Design review of a minibinder against a bacterial SRPBCC family protein

Target sequence: MQFSQEITVNLPRERFIELFDDPDNLKLWQQGLLSFEPVSGTPGEPGAVSRLLYKQGKGTMEMLETITRRELPEAFDGTYDAKGVHNICKNEFHDLAGTATRWVAHNTFEFSGFMKIIGLLFGSMFPKQSLRMMNNFKDFAEKHG

Starting binder sequence: GLDELFAQLREVAREIKRRIRALDDDLEAFMLGSGDSEEARRRAEINARLMERMKEIVARIEATIRNGEEYRAFIRFLLDFNREP

All structures and binding outcomes here are computed predictions of the interface, and none has been checked by experiment.

1. Leu9Phe/Ala13Ile/Lys55Phe/Val58Leu is predicted to impair binding severely relative to the starting binder, which remains the baseline. The larger side chains keep their partners, with Ile13 also reaching target Phe122 and Phe55 reaching target Ile118. However, binder Phe81 and Met51 lose their respective contacts with those same residues. The added bulk may displace existing packing, though no single mutation can be blamed.

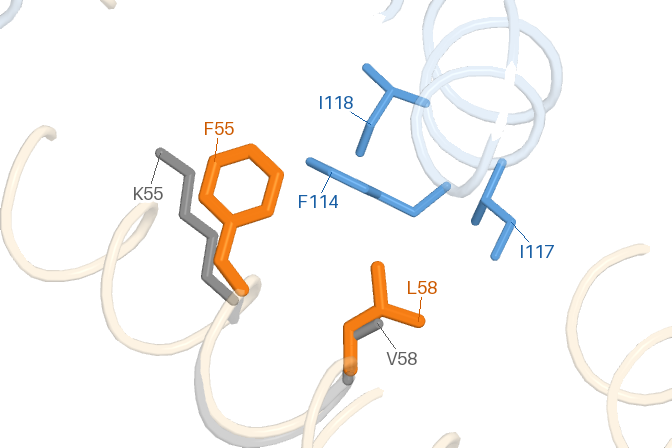
Val58Leu and Lys55Phe beside target Phe114, Ile117 and Ile118, with the old binder laid onto the new pose (old side chains gray, new ones orange, target residues blue). Dashes in these pictures mark polar contacts in a single prediction; only those that persist from model to model count as bonds in the text.

2. Asp24Leu/Asp25Ser/Glu28Asp/Lys55Ile is far inferior to the baseline by the score. Ser25 loses the salt bridge to target Lys128, and the shorter Asp28 no longer hydrogen-bonds to target Gln129. Binder Asp26, though unchanged, also lets go of target Gln129 and Arg132. This suggests that the binder's acidic loop is a useful match for the basic side chains on this stretch of the target.

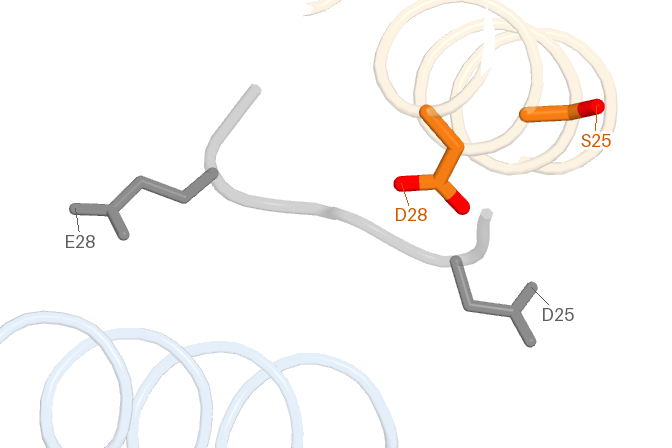
Glu28Asp and Asp25Ser, with the old binder laid onto the new pose and no target residue close enough to draw.

3. For Met54Leu alone, the predicted effect is strongly negative. In the baseline, Met54 lies against target Phe114 and Phe122, but the mutant cannot be placed reliably on the target. Branched leucine may fit less easily than flexible methionine among this design's particular neighbors, although there are no new contacts to confirm that.

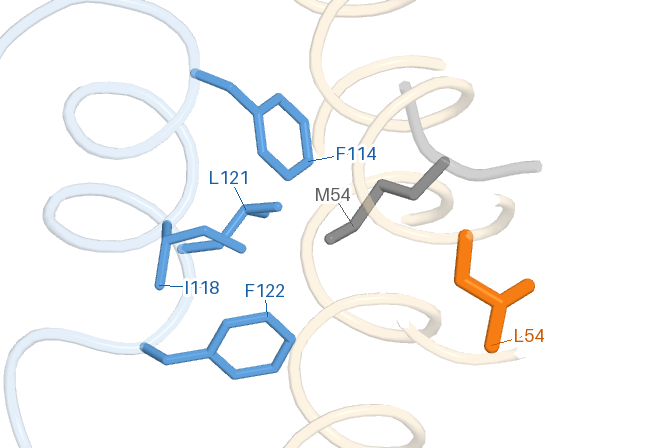
Met54Leu laid onto the baseline pose, near target Phe114, Ile118, Leu121 and Phe122.

4. Glu28Met, in the binder's second helix, is predicted to improve binding, and this design becomes the baseline. Methionine still rests against target Gln129, with a backbone hydrogen bond replacing the one glutamate makes. Binder Lys17 gains contact with target Met125, while binder Asp26 loses its bond to Gln129. A long, uncharged side chain plausibly packs here without the cost of partly burying a carboxylate.

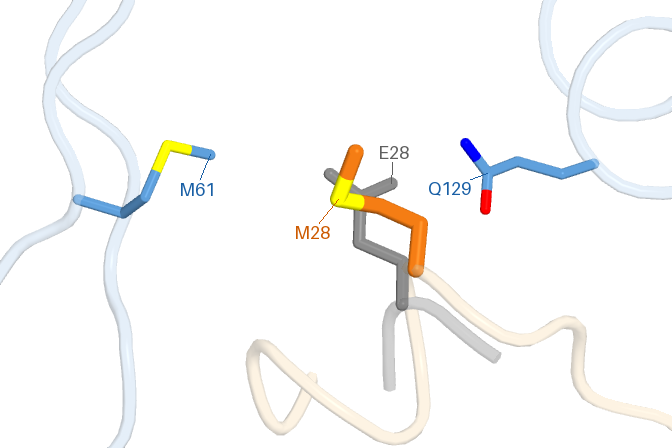
Glu28Met with target Met61 and Gln129.

5. Met31Gly/Lys55Ala/Ile75Met/Asn82Arg has a large negative predicted effect. Baseline Asn82, in the fourth helix, touches target Leu121 and hydrogen-bonds to target Gly123 and Ser124, whereas Arg82 only leans on target Leu120. Gly31 trades packing against target Met115 for a backbone bond to target Gly57. Losing the short polar side chain at binder position 82 is one plausible cause among several.

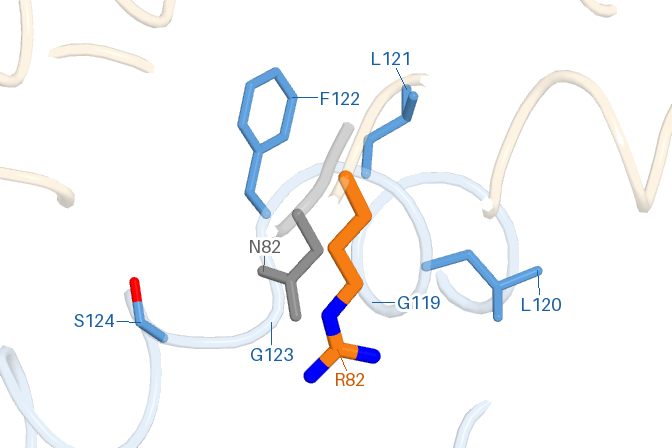
Asn82Arg beside the target segment from Gly119 to Ser124.

6. Leu27Asp is predicted to impair binding greatly. Leu27, in the second helix, sits against target Phe126, while aspartate finds no lasting partner. Backbone hydrogen bonds from binder Asp24 to target Arg132 and from binder Met28 to target Gln129 also disappear. A charge beside an aromatic surface probably both removes packing and unsettles the adjoining residues.

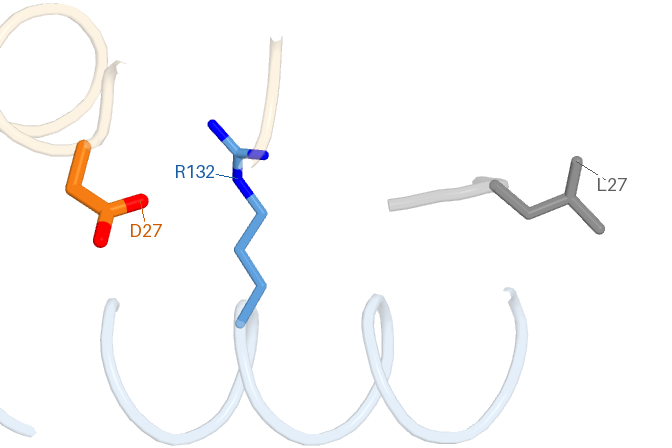
Leu27Asp and target Arg132, with the old binder laid onto the new pose.

7. Met28Pro/Met54Leu/Leu78Ala/Asn82Asp is about level with the baseline by the score and is not carried forward. Pro28 loses the backbone bond to target Gln129, Ala78 loses target Ile117, and Leu54 moves to target Leu121. Asp82 preserves the hydrogen bonds to target Gly123 and Ser124 and packs more broadly there. Gains may offset losses, and Leu54 is evidently tolerable in this setting.

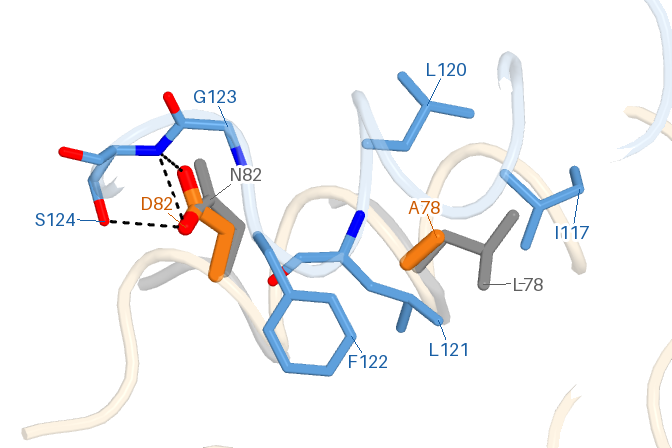
Asn82Asp and Leu78Ala with target Ile117 and Leu120 through Ser124.

8. Leu32Gln/Met54Leu/Lys55Arg/Leu79Arg is superior by the score, and all four mutations enter the baseline. Gln32 gives up leucine's contacts with target Tyr54, Gln56 and Met61, but keeps the backbone bond to target Gly57, lies against target Gln31 and Lys55, and hydrogen-bonds to the Gln31 backbone. Binder Asp26 and Met28 also engage target Gln31. Leu54 and Arg55 stay on target Phe114, while Arg79 only grazes target Leu120. The new polar network may explain the gain, but Leu32Gln is not tested alone.

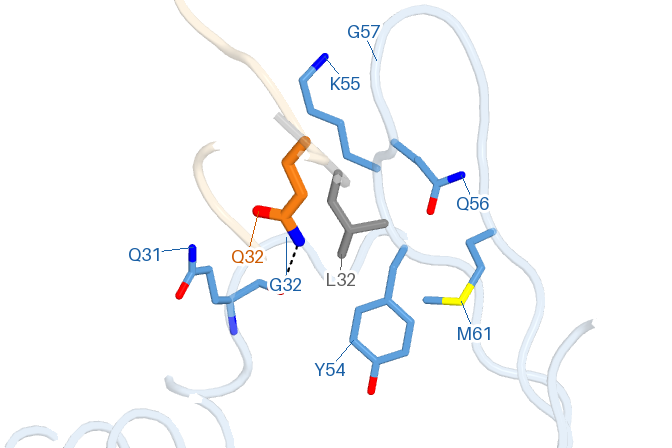
Leu32Gln among target Gln31, Gly32, Tyr54 through Gly57, and Met61.

9. Ile20Val, in the first helix, is predicted to leave binding about the same, so the baseline keeps isoleucine. Both side chains contact target Met125, and in the mutant binder Lys17 joins them there. This hydrophobic contact appears able to spare one carbon.

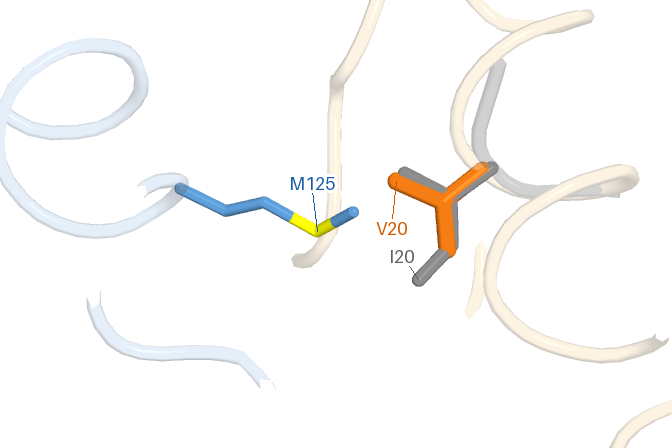
Ile20Val next to target Met125.

10. The predicted effect of Phe81Trp is negative. Phe81, in the fourth helix, covers target Leu121 and Phe122; tryptophan adds a hydrogen bond to the Leu121 backbone but leaves Phe122. The binder's acidic loop also rearranges, with Asp24 taking over the salt bridge to target Lys128 from Asp25, and Asp26 losing target Gln31. The new bond apparently does not repay these disturbances.

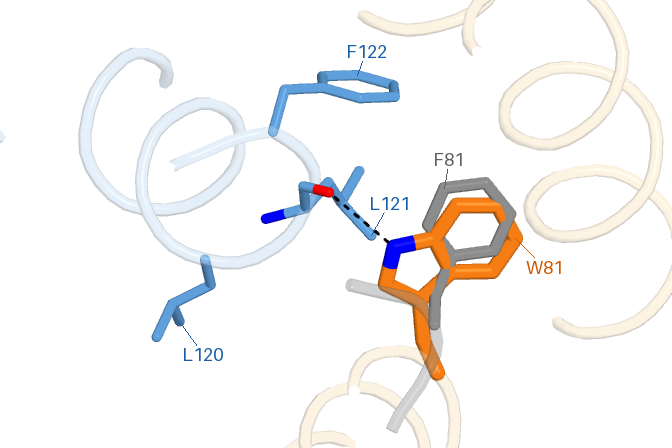
Phe81Trp with target Leu120, Leu121 and Phe122.

11. Arg41Gln has an essentially neutral predicted effect and is not adopted. Neither side chain at this third-helix position makes a persistent contact with the target, which is consistent with the result.

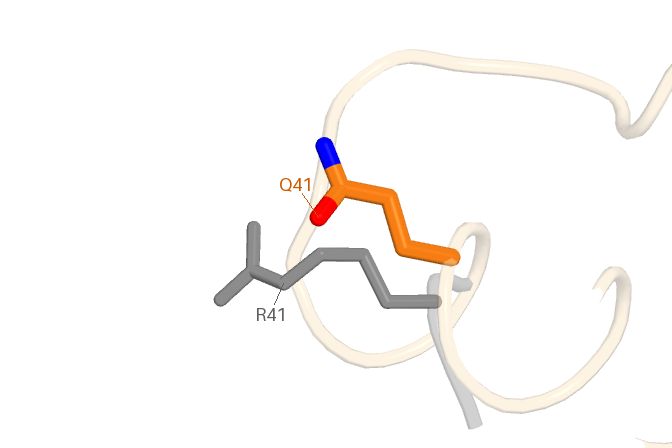
Arg41Gln, with no target residue near enough to show.

12. Glu15Lys roughly ties with the baseline by the score, and glutamate stays. This first-helix position is off the interface with either charge. Binder Met31 loses its contact with target Gln56, at no evident cost.

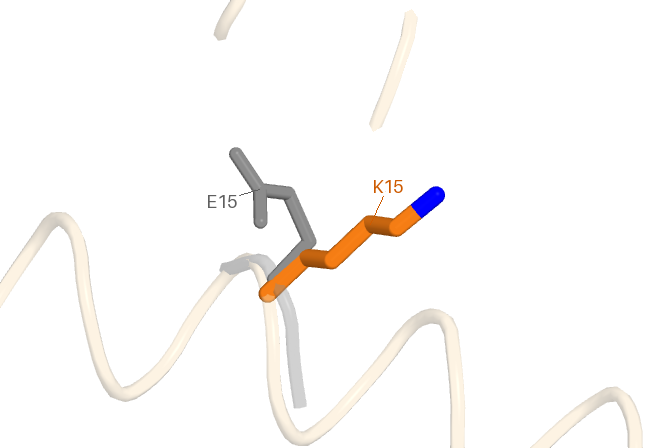
Glu15Lys, with no target residue within drawing range.

13. Asp26Lys/Met31Thr/Met51Val/Arg55Leu is predicted to impair binding sharply. Lys26 merely rests on target Gln129, forfeiting the salt bridge to target Arg132 and the hydrogen bonds to target Gln31 and Gln129. Thr31 loses the backbone bond to target Gly57, Val51 no longer reaches target Ile118, and the binder shifts position. Charge reversal near Arg132 is a likely contributor, although the other mutations may share the blame.

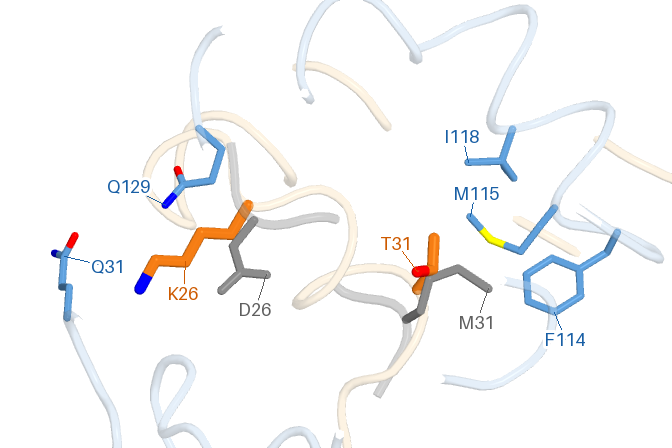
Asp26Lys and Met31Thr with target Gln31, Phe114, Met115, Ile118 and Gln129, the old binder laid onto the new pose.

14. Arg55Tyr/Glu62Asp/Phe74Asn/Leu78Asp is far inferior by the score. The design has no dependable predicted placement, so only the old contacts offer clues. Binder Phe74 and Leu78 together cover target Ile117, Leu120 and Leu121. An amide and a carboxylate would be expected to make poor partners for that aliphatic surface.

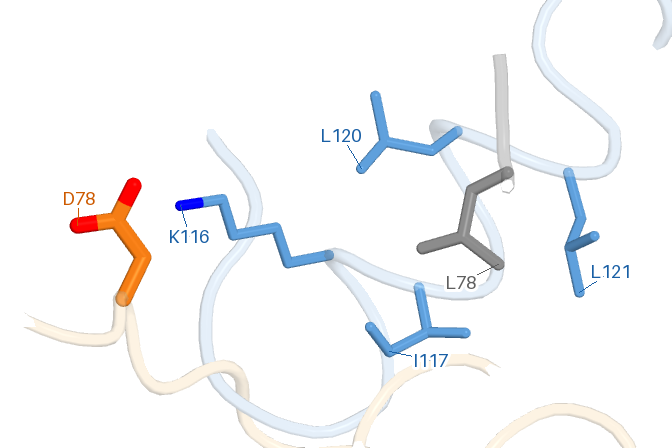
Leu78Asp laid onto the baseline pose, near target Lys116, Ile117, Leu120 and Leu121.

15. With Ile16Lys/Gln32Phe/Glu45Phe/Phe81His, the predicted effect is negative. Phe32 abandons the hydrogen bonds to target Gln31 and Gly57 and settles against target Gln30 and Met133 in a shifted complex. Phe45 still touches target Lys58 but cannot form glutamate's salt bridge. Lys16 stays on target Phe122 while His81 loses it, and binder Asp25 releases target Lys128. The new nonpolar contacts seem not to make up for these losses.

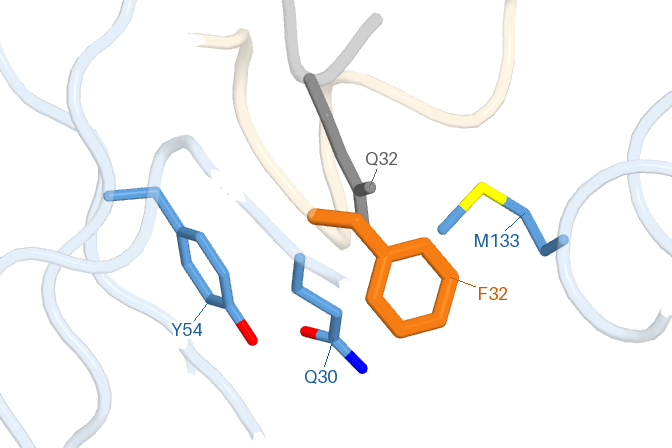
Gln32Phe with target Gln30, Tyr54 and Met133, the old binder laid onto the new pose.

16. Ala13Leu/Asp26Trp/Gln32Thr/Met51Val is predicted to impair binding heavily. Its position on the target is too uncertain for new contacts to be read. In the baseline, Asp26 and Gln32 both hydrogen-bond to target Gln31, Ala13 fits against target Leu121, and Met51 spans target Phe114 and Ile118. Broken polar links, crowding and lost packing are all possible causes.

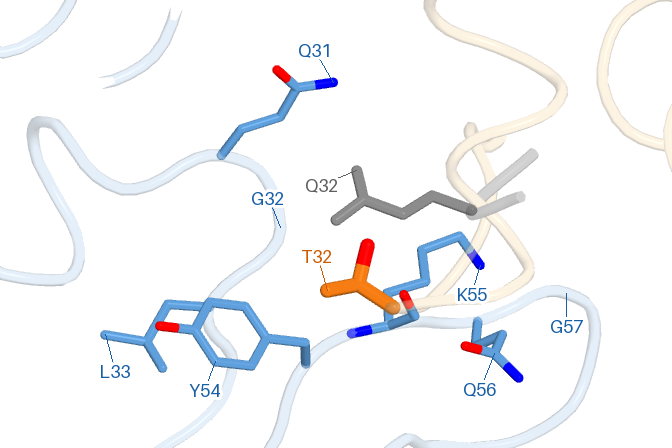
Gln32Thr laid onto the baseline pose, near target Gln31 through Leu33 and Tyr54 through Gly57.

17. Leu27Phe makes little predicted difference to binding, and leucine is retained. Where leucine packs against target Phe126, the ring only brushes target Ile118, Phe122, Phe126 and Gln129. Taken with Leu27Asp, this suggests that hydrophobic character matters more here than exact shape.

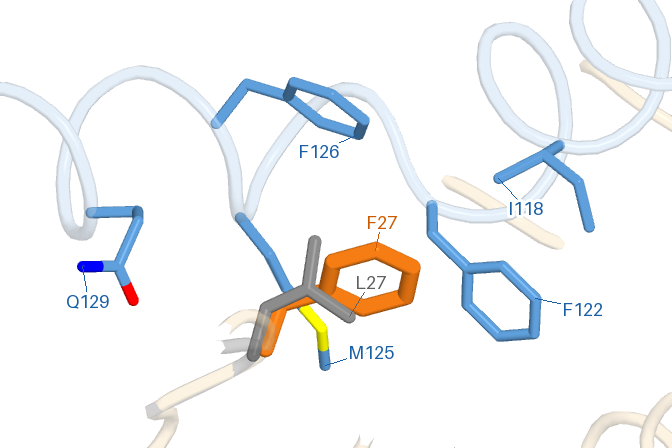
Leu27Phe among target Ile118, Phe122, Met125, Phe126 and Gln129.

18. Glu45Arg/Arg55Tyr/Val58Phe/Glu62Asp is inferior by the score, and by a wide margin. Arg45 loses the salt bridge and all steady contact with target Lys58, as expected of like charges. Tyr55 and Phe58 stay on target Phe114 without finding new partners. Farther away, binder Asp25 and Asp26 lose their links to target Lys128 and Gln31, respectively. Both the charge reversal and the aromatic bulk may contribute.

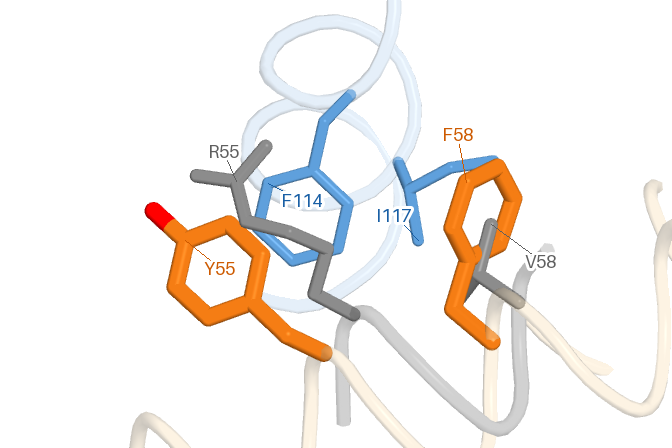
Val58Phe and Arg55Tyr beside target Phe114 and Ile117.

The best design overall is design 8, which carries Glu28Met/Leu32Gln/Met54Leu/Lys55Arg/Leu79Arg and is far superior to the starting binder by the score. Its interface is predicted with confidence.

Final binder sequence: GLDELFAQLREVAREIKRRIRALDDDLMAFMQGSGDSEEARRRAEINARLMERLREIVARIEATIRNGEEYRAFIRFLRDFNREP

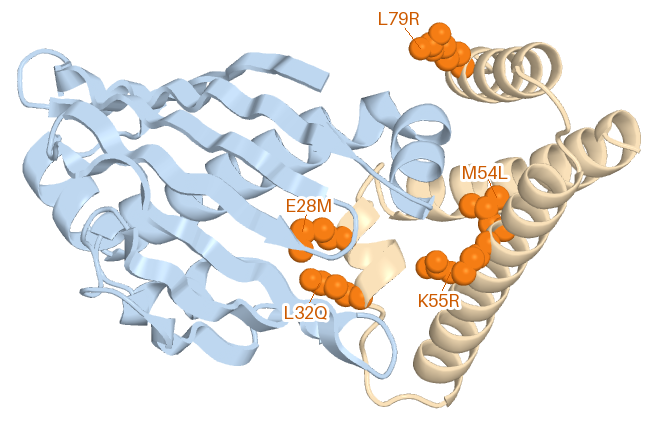
The whole final complex, with the target pale blue, the binder pale orange and the side chains that differ from the start as orange spheres.

The predictions favor a closely fitted hydrophobic face over the target's helical surface from Phe114 to Phe126. Binder Ala13, Ile16, Ile20, Leu27, Met51, Leu54, Val58, Phe74, Leu78 and Phe81 supply it. Valine at position 20 and phenylalanine at 27 are tolerated, while the fit of leucine at 54 depends on the surrounding sequence. At the edge of this face, methionine is preferred to glutamate at 28.

Around that core, the predictions favor specific polar partners. Binder Asp25, Asp26 and Glu45 pair with target Lys128, Arg132 and Lys58, respectively. Binder Gln32 links to the backbones of target Gln31 and Gly57, and a short polar residue at binder position 82, asparagine or perhaps aspartate, bonds to the backbone of target Gly123. Support for these preferences comes mostly from combined mutations, so it is less direct.

The clearest things to avoid in the binder are aspartate at 27 and, at a smaller predicted cost, tryptophan at 81. The combined designs also argue against removing or reversing the interface acids, placing polar residues at 74 and 78, and adding bulk at 13, 55 and 58. Mutations away from the interface, at 15 and 41, offer no predicted gain.